Client: The target is a helix-turn-helix domain-containing protein from Sphingomonadales.

Target sequence: MAQTATNQGLKEMQRKTLKVKEVAQALGISRTTIYKLISQGELQRIKLGASTLIAAESVDALLQRHAV

Starting nanobody: DVQLVESGGGLVQAGGSLGLSCAASGTTLRPLAAGWYRQAPGKQREMVATSFIFGSIKYADSAKGRFTISRDNAKNTVYLQMNSLKPEDTAVYYCNYLYNLGGLNLEGYWGQGTQVTVSS

Modelled complex:
Amino acid sequence: MAQTATNQGLKEMQRKTLKVKEVAQALGISRTTIYKLISQGELQRIKLGASTLIAAESVDALLQRHAV
Amino acid sequence: DVQLVESGGGLVQAGGSLGLSCAASGTTLRPLAAGWYRQAPGKQREMVATSFIFGSIKYADSAKGRFTISRDNAKNTVYLQMNSLKPEDTAVYYCNYLYNLGGLNLEGYWGQGTQVTVSS
């Protein structure tokens, strides 16, 4: 389906999954540290076949915990 | 050093609108999150709205449908448009920017606050 939504509709179509590399780059950490955070329950992975993705809401939650 | 300058507060009648802004200076870093918090006298500071680096936005239940957060990354500025204001919205409003300073060294910076007073 072509994306023809308004700005309001685009806001509602937020990303739900992120690539590991994207998260690593944004947080300024290695992929190894990302997997450590996953193992600690700080980030939530989603397996899609051979690919590992990160639940965007788990990134937001991590960031929210540091917003002091 | 990162400096945040808030503006837009003031006195408004119930049902009115105010726009807040918060400009960050002293860095070229992109924030991981930018948002607004408020604190009324005798109450704990509470999140009002937060805009996250990957595009999601969270609002407090009290703000949903009335307040809109937005960002202008070119100006390093975050905005809060407040409509349908109620006396209960009276508070000092603070902006907060979260930066990655390197590794997992995440640092939050706060503005000095701007008073919003909503009279009946």

Consultant: Every structure here, and every verdict on whether binding rises, falls or holds, is computed rather than measured.

Client: Numbering sequentially along each chain, is there any binding benefit from tyrosine in place of the binder's Leu104?

Consultant: Yes, a large predicted benefit, and this variant becomes the incumbent, our best so far. The CDR3 leucine lies against target Ile29 and Thr33; tyrosine keeps both and reaches target Leu37, so its ring probably covers the patch more fully. Elsewhere, binder Ile53 meets target Ala26, while binder Thr50 and Asn100 gain hydrogen bonds to the target's Gln64 and Gly28 backbone, respectively.

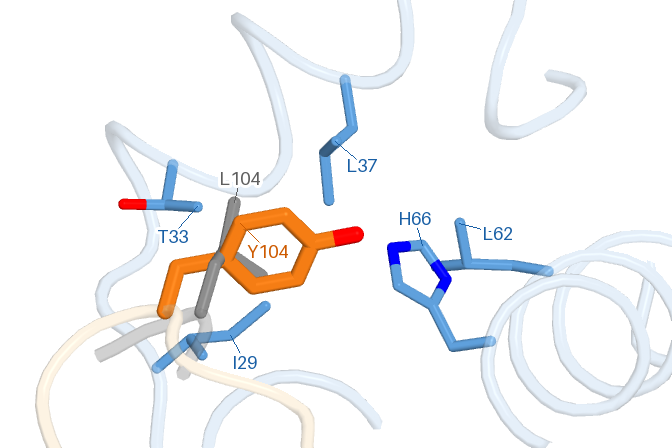
Tyrosine (orange) in place of Leu104 (gray), with target residues including Ile29, Thr33 and Leu37 in blue. Only one of the repeated predictions is pictured each time, with dashes for its possible hydrogen bonds; the description keeps to bonds found in a majority of the models.

Client: Is tyrosine in place of Asn96, also in CDR3, an improvement over the incumbent?

Consultant: No, it's predicted to be on par, so asparagine stays. Both residues touch target Ala67 and hydrogen-bond to its backbone. Tyrosine adds a bond to the target's His66 backbone, but binder Trp110 leaves target Val68, perhaps cancelling the gain.

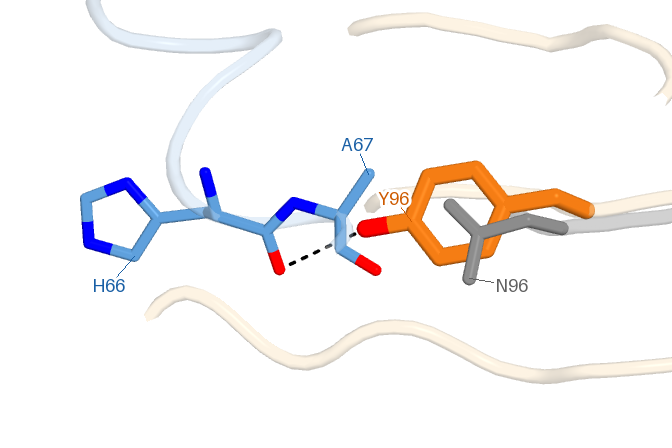
Tyrosine in place of Asn96, beside target His66 and Ala67.

Client: Is binding preserved, improved or reduced with methionine in place of Tyr104?

Consultant: Reduced, in the prediction. Methionine holds target Ile29 but gives up Thr33 and Leu37, and the hydrogen bonds that arrived with tyrosine disappear. A flexible chain seems a poor substitute for the broad ring.

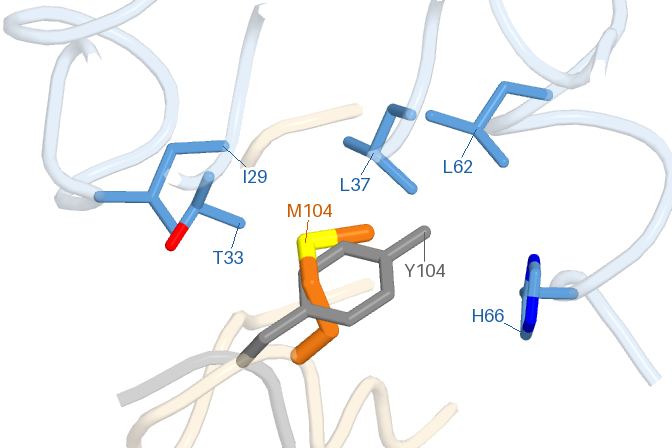
Methionine in place of Tyr104, with target Ile29, Thr33 and Leu37.

Client: Any benefit from arginine in place of the binder's Gly103?

Consultant: None. It's a predicted liability. This CDR3 glycine only grazes target Gly28 and Ile29. Arginine finds no lasting partner, and binder Trp110 loses target Val68. The loop may need glycine's backbone freedom.

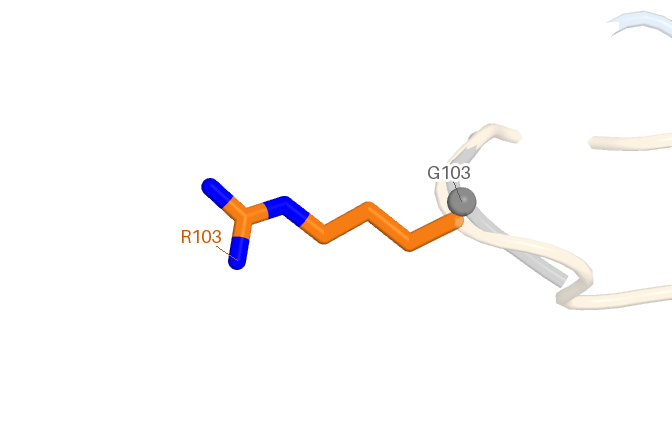
Arginine in place of Gly103, with no target residue near enough to show.

Client: Does aspartate in place of Leu32, in CDR1, improve on the incumbent?

Consultant: No, it's modelled as a large step backward. Leucine sits against target Leu27 and Leu63, whereas aspartate keeps only Leu63. Binder Phe54 and Tyr104 pick up target Glu22 and His66, but Tyr104 leaves target Thr33 and binder Asn100 loses its bond to target Gly28. Burying a charge among leucines is probably costly.

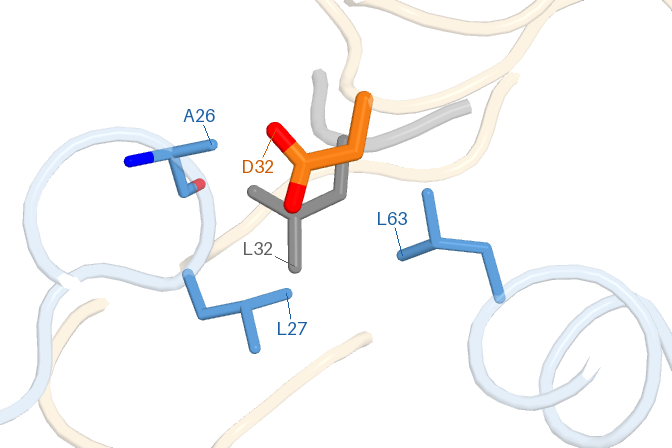
Aspartate in place of Leu32, near target Ala26, Leu27 and Leu63.

Client: What happens to binding with tryptophan in place of Leu98, in CDR3?

Consultant: It's predicted to fall sharply. Leucine nestles against Leu63 and His66 on a target helix. Tryptophan may be too bulky there, but the variant has no reliable modelled position from which to read contacts.

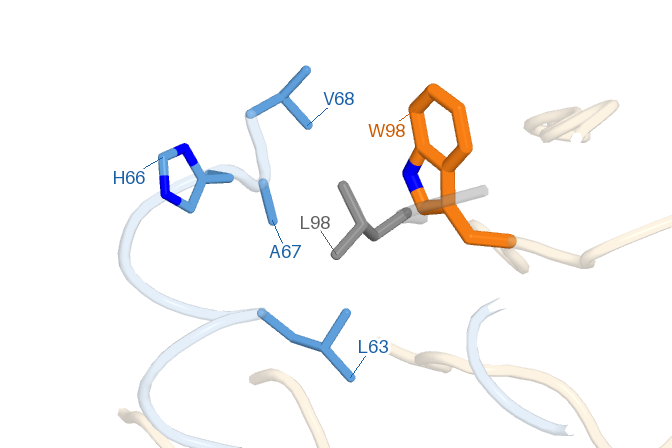
Tryptophan in place of Leu98, with target Leu63, His66, Ala67 and Val68.

Client: Is anything gained from alanine in place of Tyr104?

Consultant: Nothing. It's a major predicted liability, and the binder's placement becomes uncertain. A methyl group presumably cannot span target Ile29, Thr33 and Leu37 as the ring does.

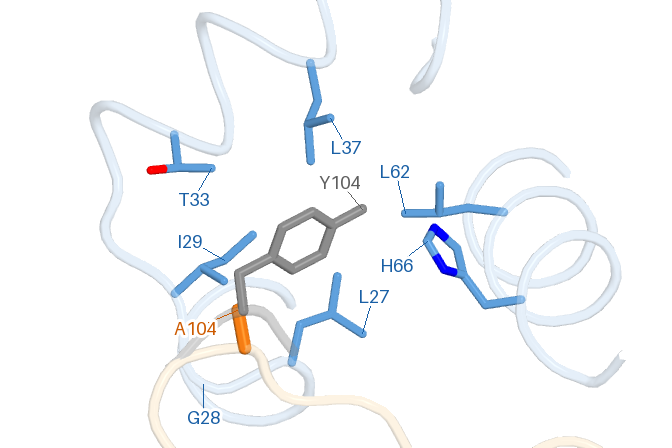
Alanine in place of Tyr104, with target Ile29, Thr33 and Leu37.

Client: Is the variant with alanine in place of Leu98 an improvement?

Consultant: No, it's a computed step backward. Alanine lets go of target Leu63 and His66, and the binder shifts. Its Phe52 gains target Ala67 and its Phe54 gains target Ala56 and Asp60, but its Tyr37 and Thr50 lose hydrogen bonds to target Gln64, and its Ile53 leaves target Ala26. Leucine appears to help seat the binder.

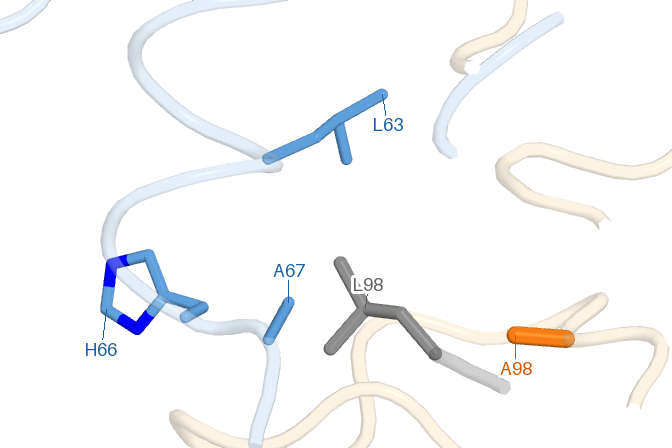
Alanine in place of Leu98, with target Leu63, His66 and Ala67.

Client: And with histidine in place of Leu98, does binding hold, rise or fall?

Consultant: It falls steeply in the prediction. Histidine makes no stable contact, and the binder sits in a different arrangement. A polar ring apparently cannot reproduce leucine's fit against target Leu63 and His66.

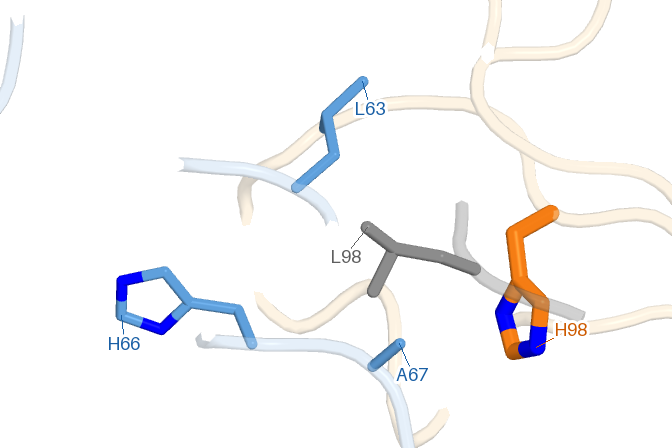
Histidine in place of Leu98, with target Leu63, His66 and Ala67.

Client: Any binding benefit from threonine in place of Ile57, in CDR2?

Consultant: Yes, a predicted benefit, and the mutation joins Tyr104 in the incumbent. Isoleucine only brushes target Gln14, and threonine has no persistent contact, so the contacts don't explain the gain.

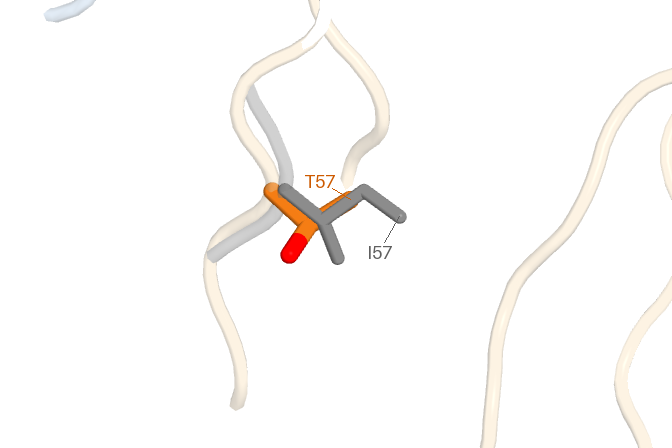
Threonine in place of Ile57, with no target residue near enough to show.

Client: Does alanine in place of Pro31 beat that incumbent?

Consultant: No, predicted binding is about level, so proline stays. Neither residue at this CDR1 position engages the target steadily, which fits the neutral result.

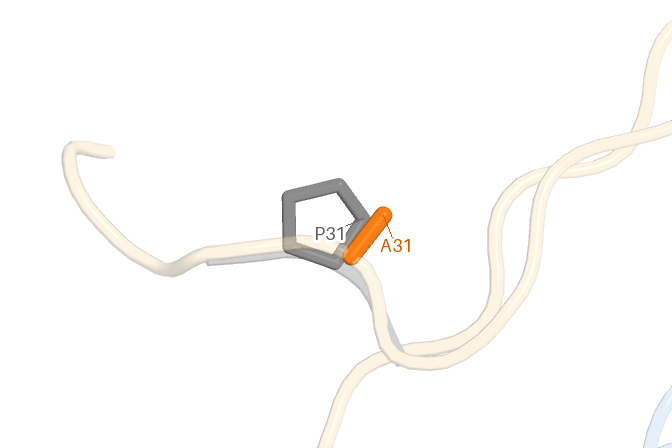
Alanine in place of Pro31, with no target residue within drawing range.

Client: Is binding preserved, improved or reduced with threonine in place of Tyr104?

Consultant: Greatly reduced, as modelled. Threonine merely skims target Ile29 and Thr33 and misses Leu37, while binder Leu32 loses target Leu27. The side chain is probably too short.

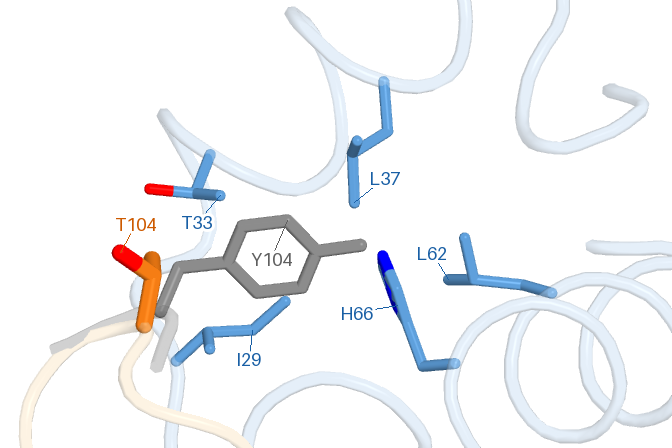
Threonine in place of Tyr104, with target Ile29, Thr33 and Leu37.

Client: Does asparagine in place of Tyr104 bring any benefit?

Consultant: None. It's expected to be a serious liability. Of target Ile29, Thr33 and Leu37, asparagine retains only Ile29. It can form hydrogen bonds as tyrosine can, but that seems no compensation for the missing aromatic surface.

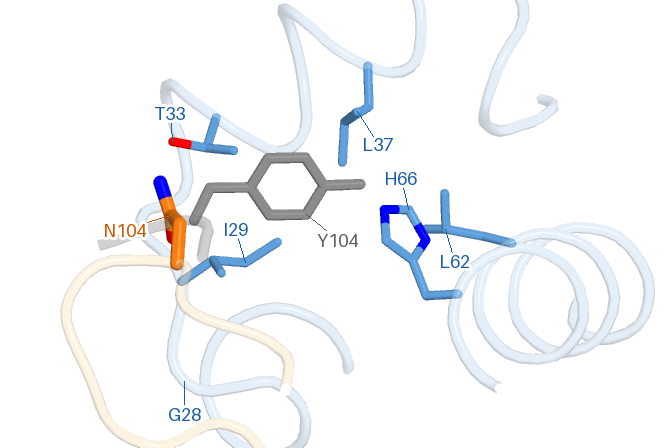
Asparagine in place of Tyr104, with target Ile29, Thr33 and Leu37.

Client: Is proline in place of Leu98 better than the incumbent?

Consultant: No, it's predicted to be far worse, with no dependable placement on the target. Proline removes the side chain that meets target Leu63 and His66, and may also distort the binder's backbone.

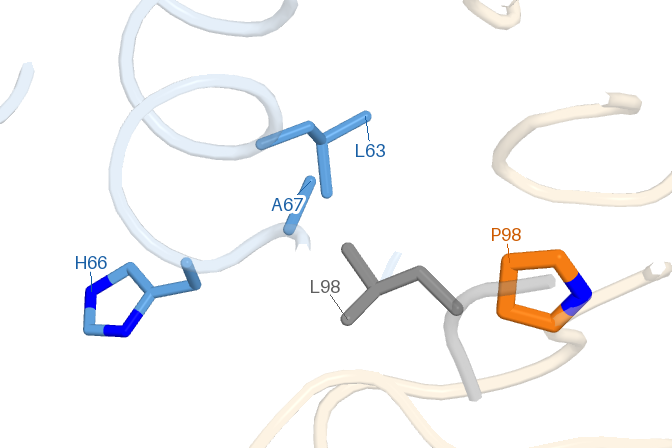
Proline in place of Leu98, with target Leu63, His66 and Ala67.

Client: How does binding respond to tyrosine in place of Phe54, in CDR2?

Consultant: Predicted binding is much reduced. Phenylalanine rests on target Leu18, Ala26 and Val59; tyrosine trades Ala26 for Ala56 as the binder shifts. The backbone of binder residues 54 to 56 gains hydrogen bonds to target Asp60, but binder Tyr37 and Thr50 lose theirs to target Gln64, and binder Ile53 leaves Ala26. The added hydroxyl may be unwelcome in this nonpolar patch.

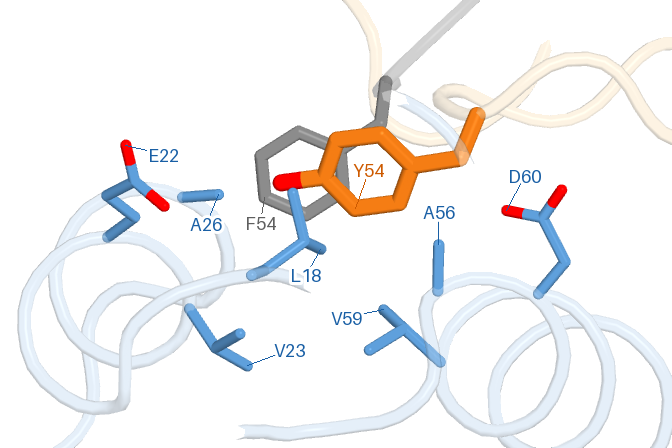
Tyrosine in place of Phe54, with target Leu18, Ala26, Ala56, Val59 and Asp60.

Client: Any benefit from leucine in place of Phe54?

Consultant: Yes, a computed benefit, and this variant is now the incumbent. Leucine keeps target Leu18 and Val59 and swaps Ala26 for Ala56, while binder Ile53 also loses Ala26. Tyrosine makes the same swap, so the advantage more likely comes from a compact, nonpolar fit that leaves the bonds to target Gln64 intact.

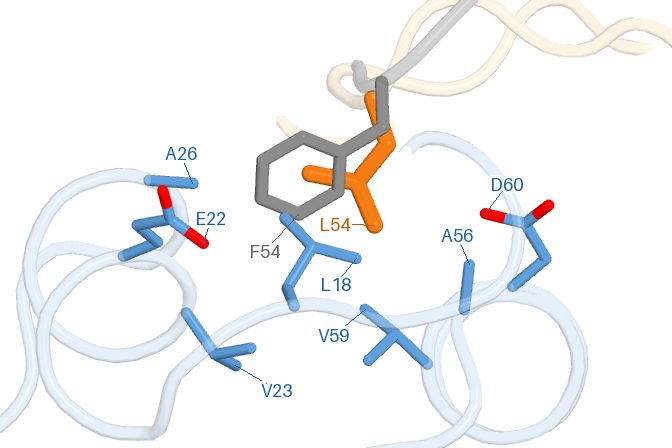
Leucine in place of Phe54, with target Leu18, Ala26, Ala56 and Val59.

Client: Is alanine in place of Tyr99, in CDR3, an improvement?

Consultant: No, it's a large predicted setback. Neither residue has a lasting hold on the target, though binder Thr50 loses its bond to target Gln64. Direct contacts don't account for the drop; tyrosine may support the loop's shape.

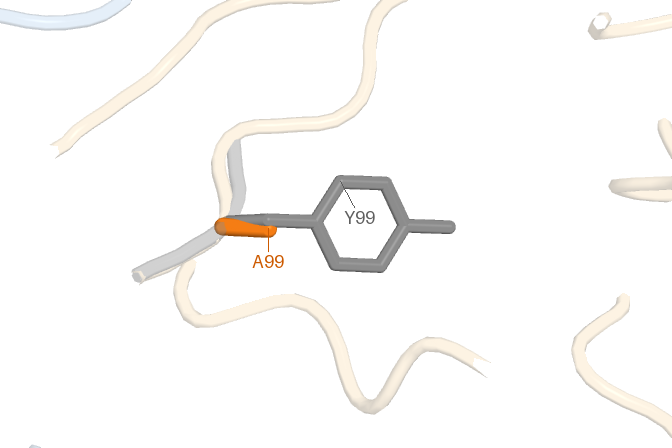
Alanine in place of Tyr99, with no target residue near enough to show.

Client: Is binding preserved, improved or reduced with methionine in place of Ala34, in CDR1?

Consultant: Preserved, by prediction, and the incumbent keeps alanine. Neither side chain settles against the target, so the extra bulk seems tolerated but unused.

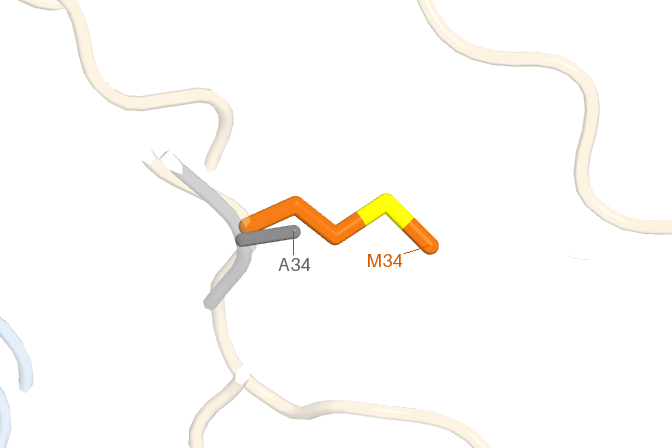
Methionine in place of Ala34, with no target residue within drawing range.

Client: Is there any gain from valine in place of Phe52, in CDR2?

Consultant: None. It's a severe predicted liability. Valine touches the same target residues, Asp60, Leu63 and Gln64, but binder Tyr37 loses its bond to Gln64. Binder Leu54 leaves target Ala56 and Val59 and, along with binder Ile53, meets target Ala26. The ring's bulk may keep its neighbours in position.

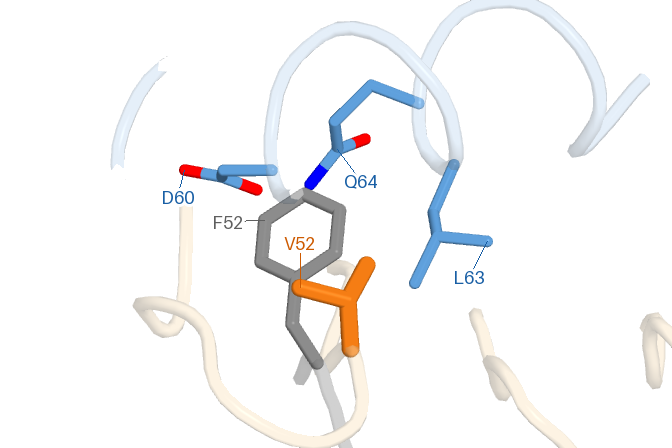
Valine in place of Phe52, with target Asp60, Leu63 and Gln64.

Client: Which design is best overall?

Consultant: The one with tyrosine in place of Leu104, threonine in place of Ile57 and leucine in place of Phe54. It is predicted to bind far better than the starting nanobody, with a confidently modelled interface.

Final sequence: DVQLVESGGGLVQAGGSLGLSCAASGTTLRPLAAGWYRQAPGKQREMVATSFILGSTKYADSAKGRFTISRDNAKNTVYLQMNSLKPEDTAVYYCNYLYNLGGYNLEGYWGQGTQVTVSS

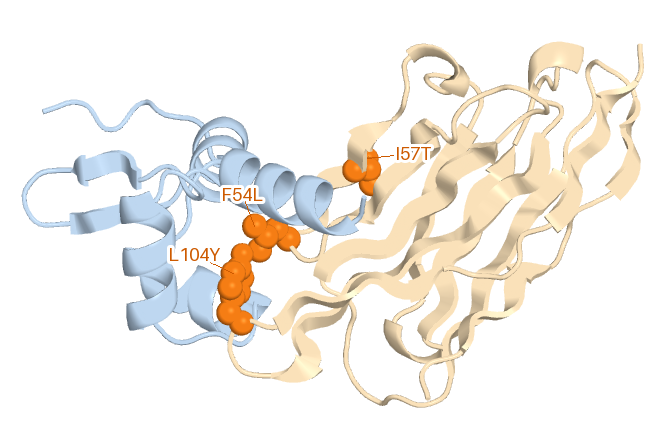
The final complex, with the target pale blue, the binder pale orange and the mutated side chains as orange spheres.

Client: So what does this target want from a binder?

Consultant: The predictions favor closely fitted, largely nonpolar side chains. Binder position 104 does best with tyrosine, which covers target Ile29, Thr33 and Leu37 and, in the final model, hydrogen-bonds to target His66. Leucine suits binder position 54, against target Leu18, Ala56 and Val59. The binder's Leu32, Phe52 and Leu98 gather around target Leu63, and its Leu106 rests on His66.

Hydrogen bonds complete the modelled interface: binder Tyr37 and Thr50 to target Gln64, binder Ser56 to target Asp60, and binder Asn100 to the target backbone at Leu27 and Gly28. The predictions also favor the binder's Thr57, Tyr99 and Gly103, despite little or no direct contact.

They argue against smaller side chains at binder positions 52 and 104, a negative charge at 32, a hydroxyl on the ring at 54, and replacing Leu98, where larger, smaller and polar substitutes all fare worse. New contacts alone are a poor guide, since several variants gain some, lose bonds to target Gln64, and are predicted to bind less well.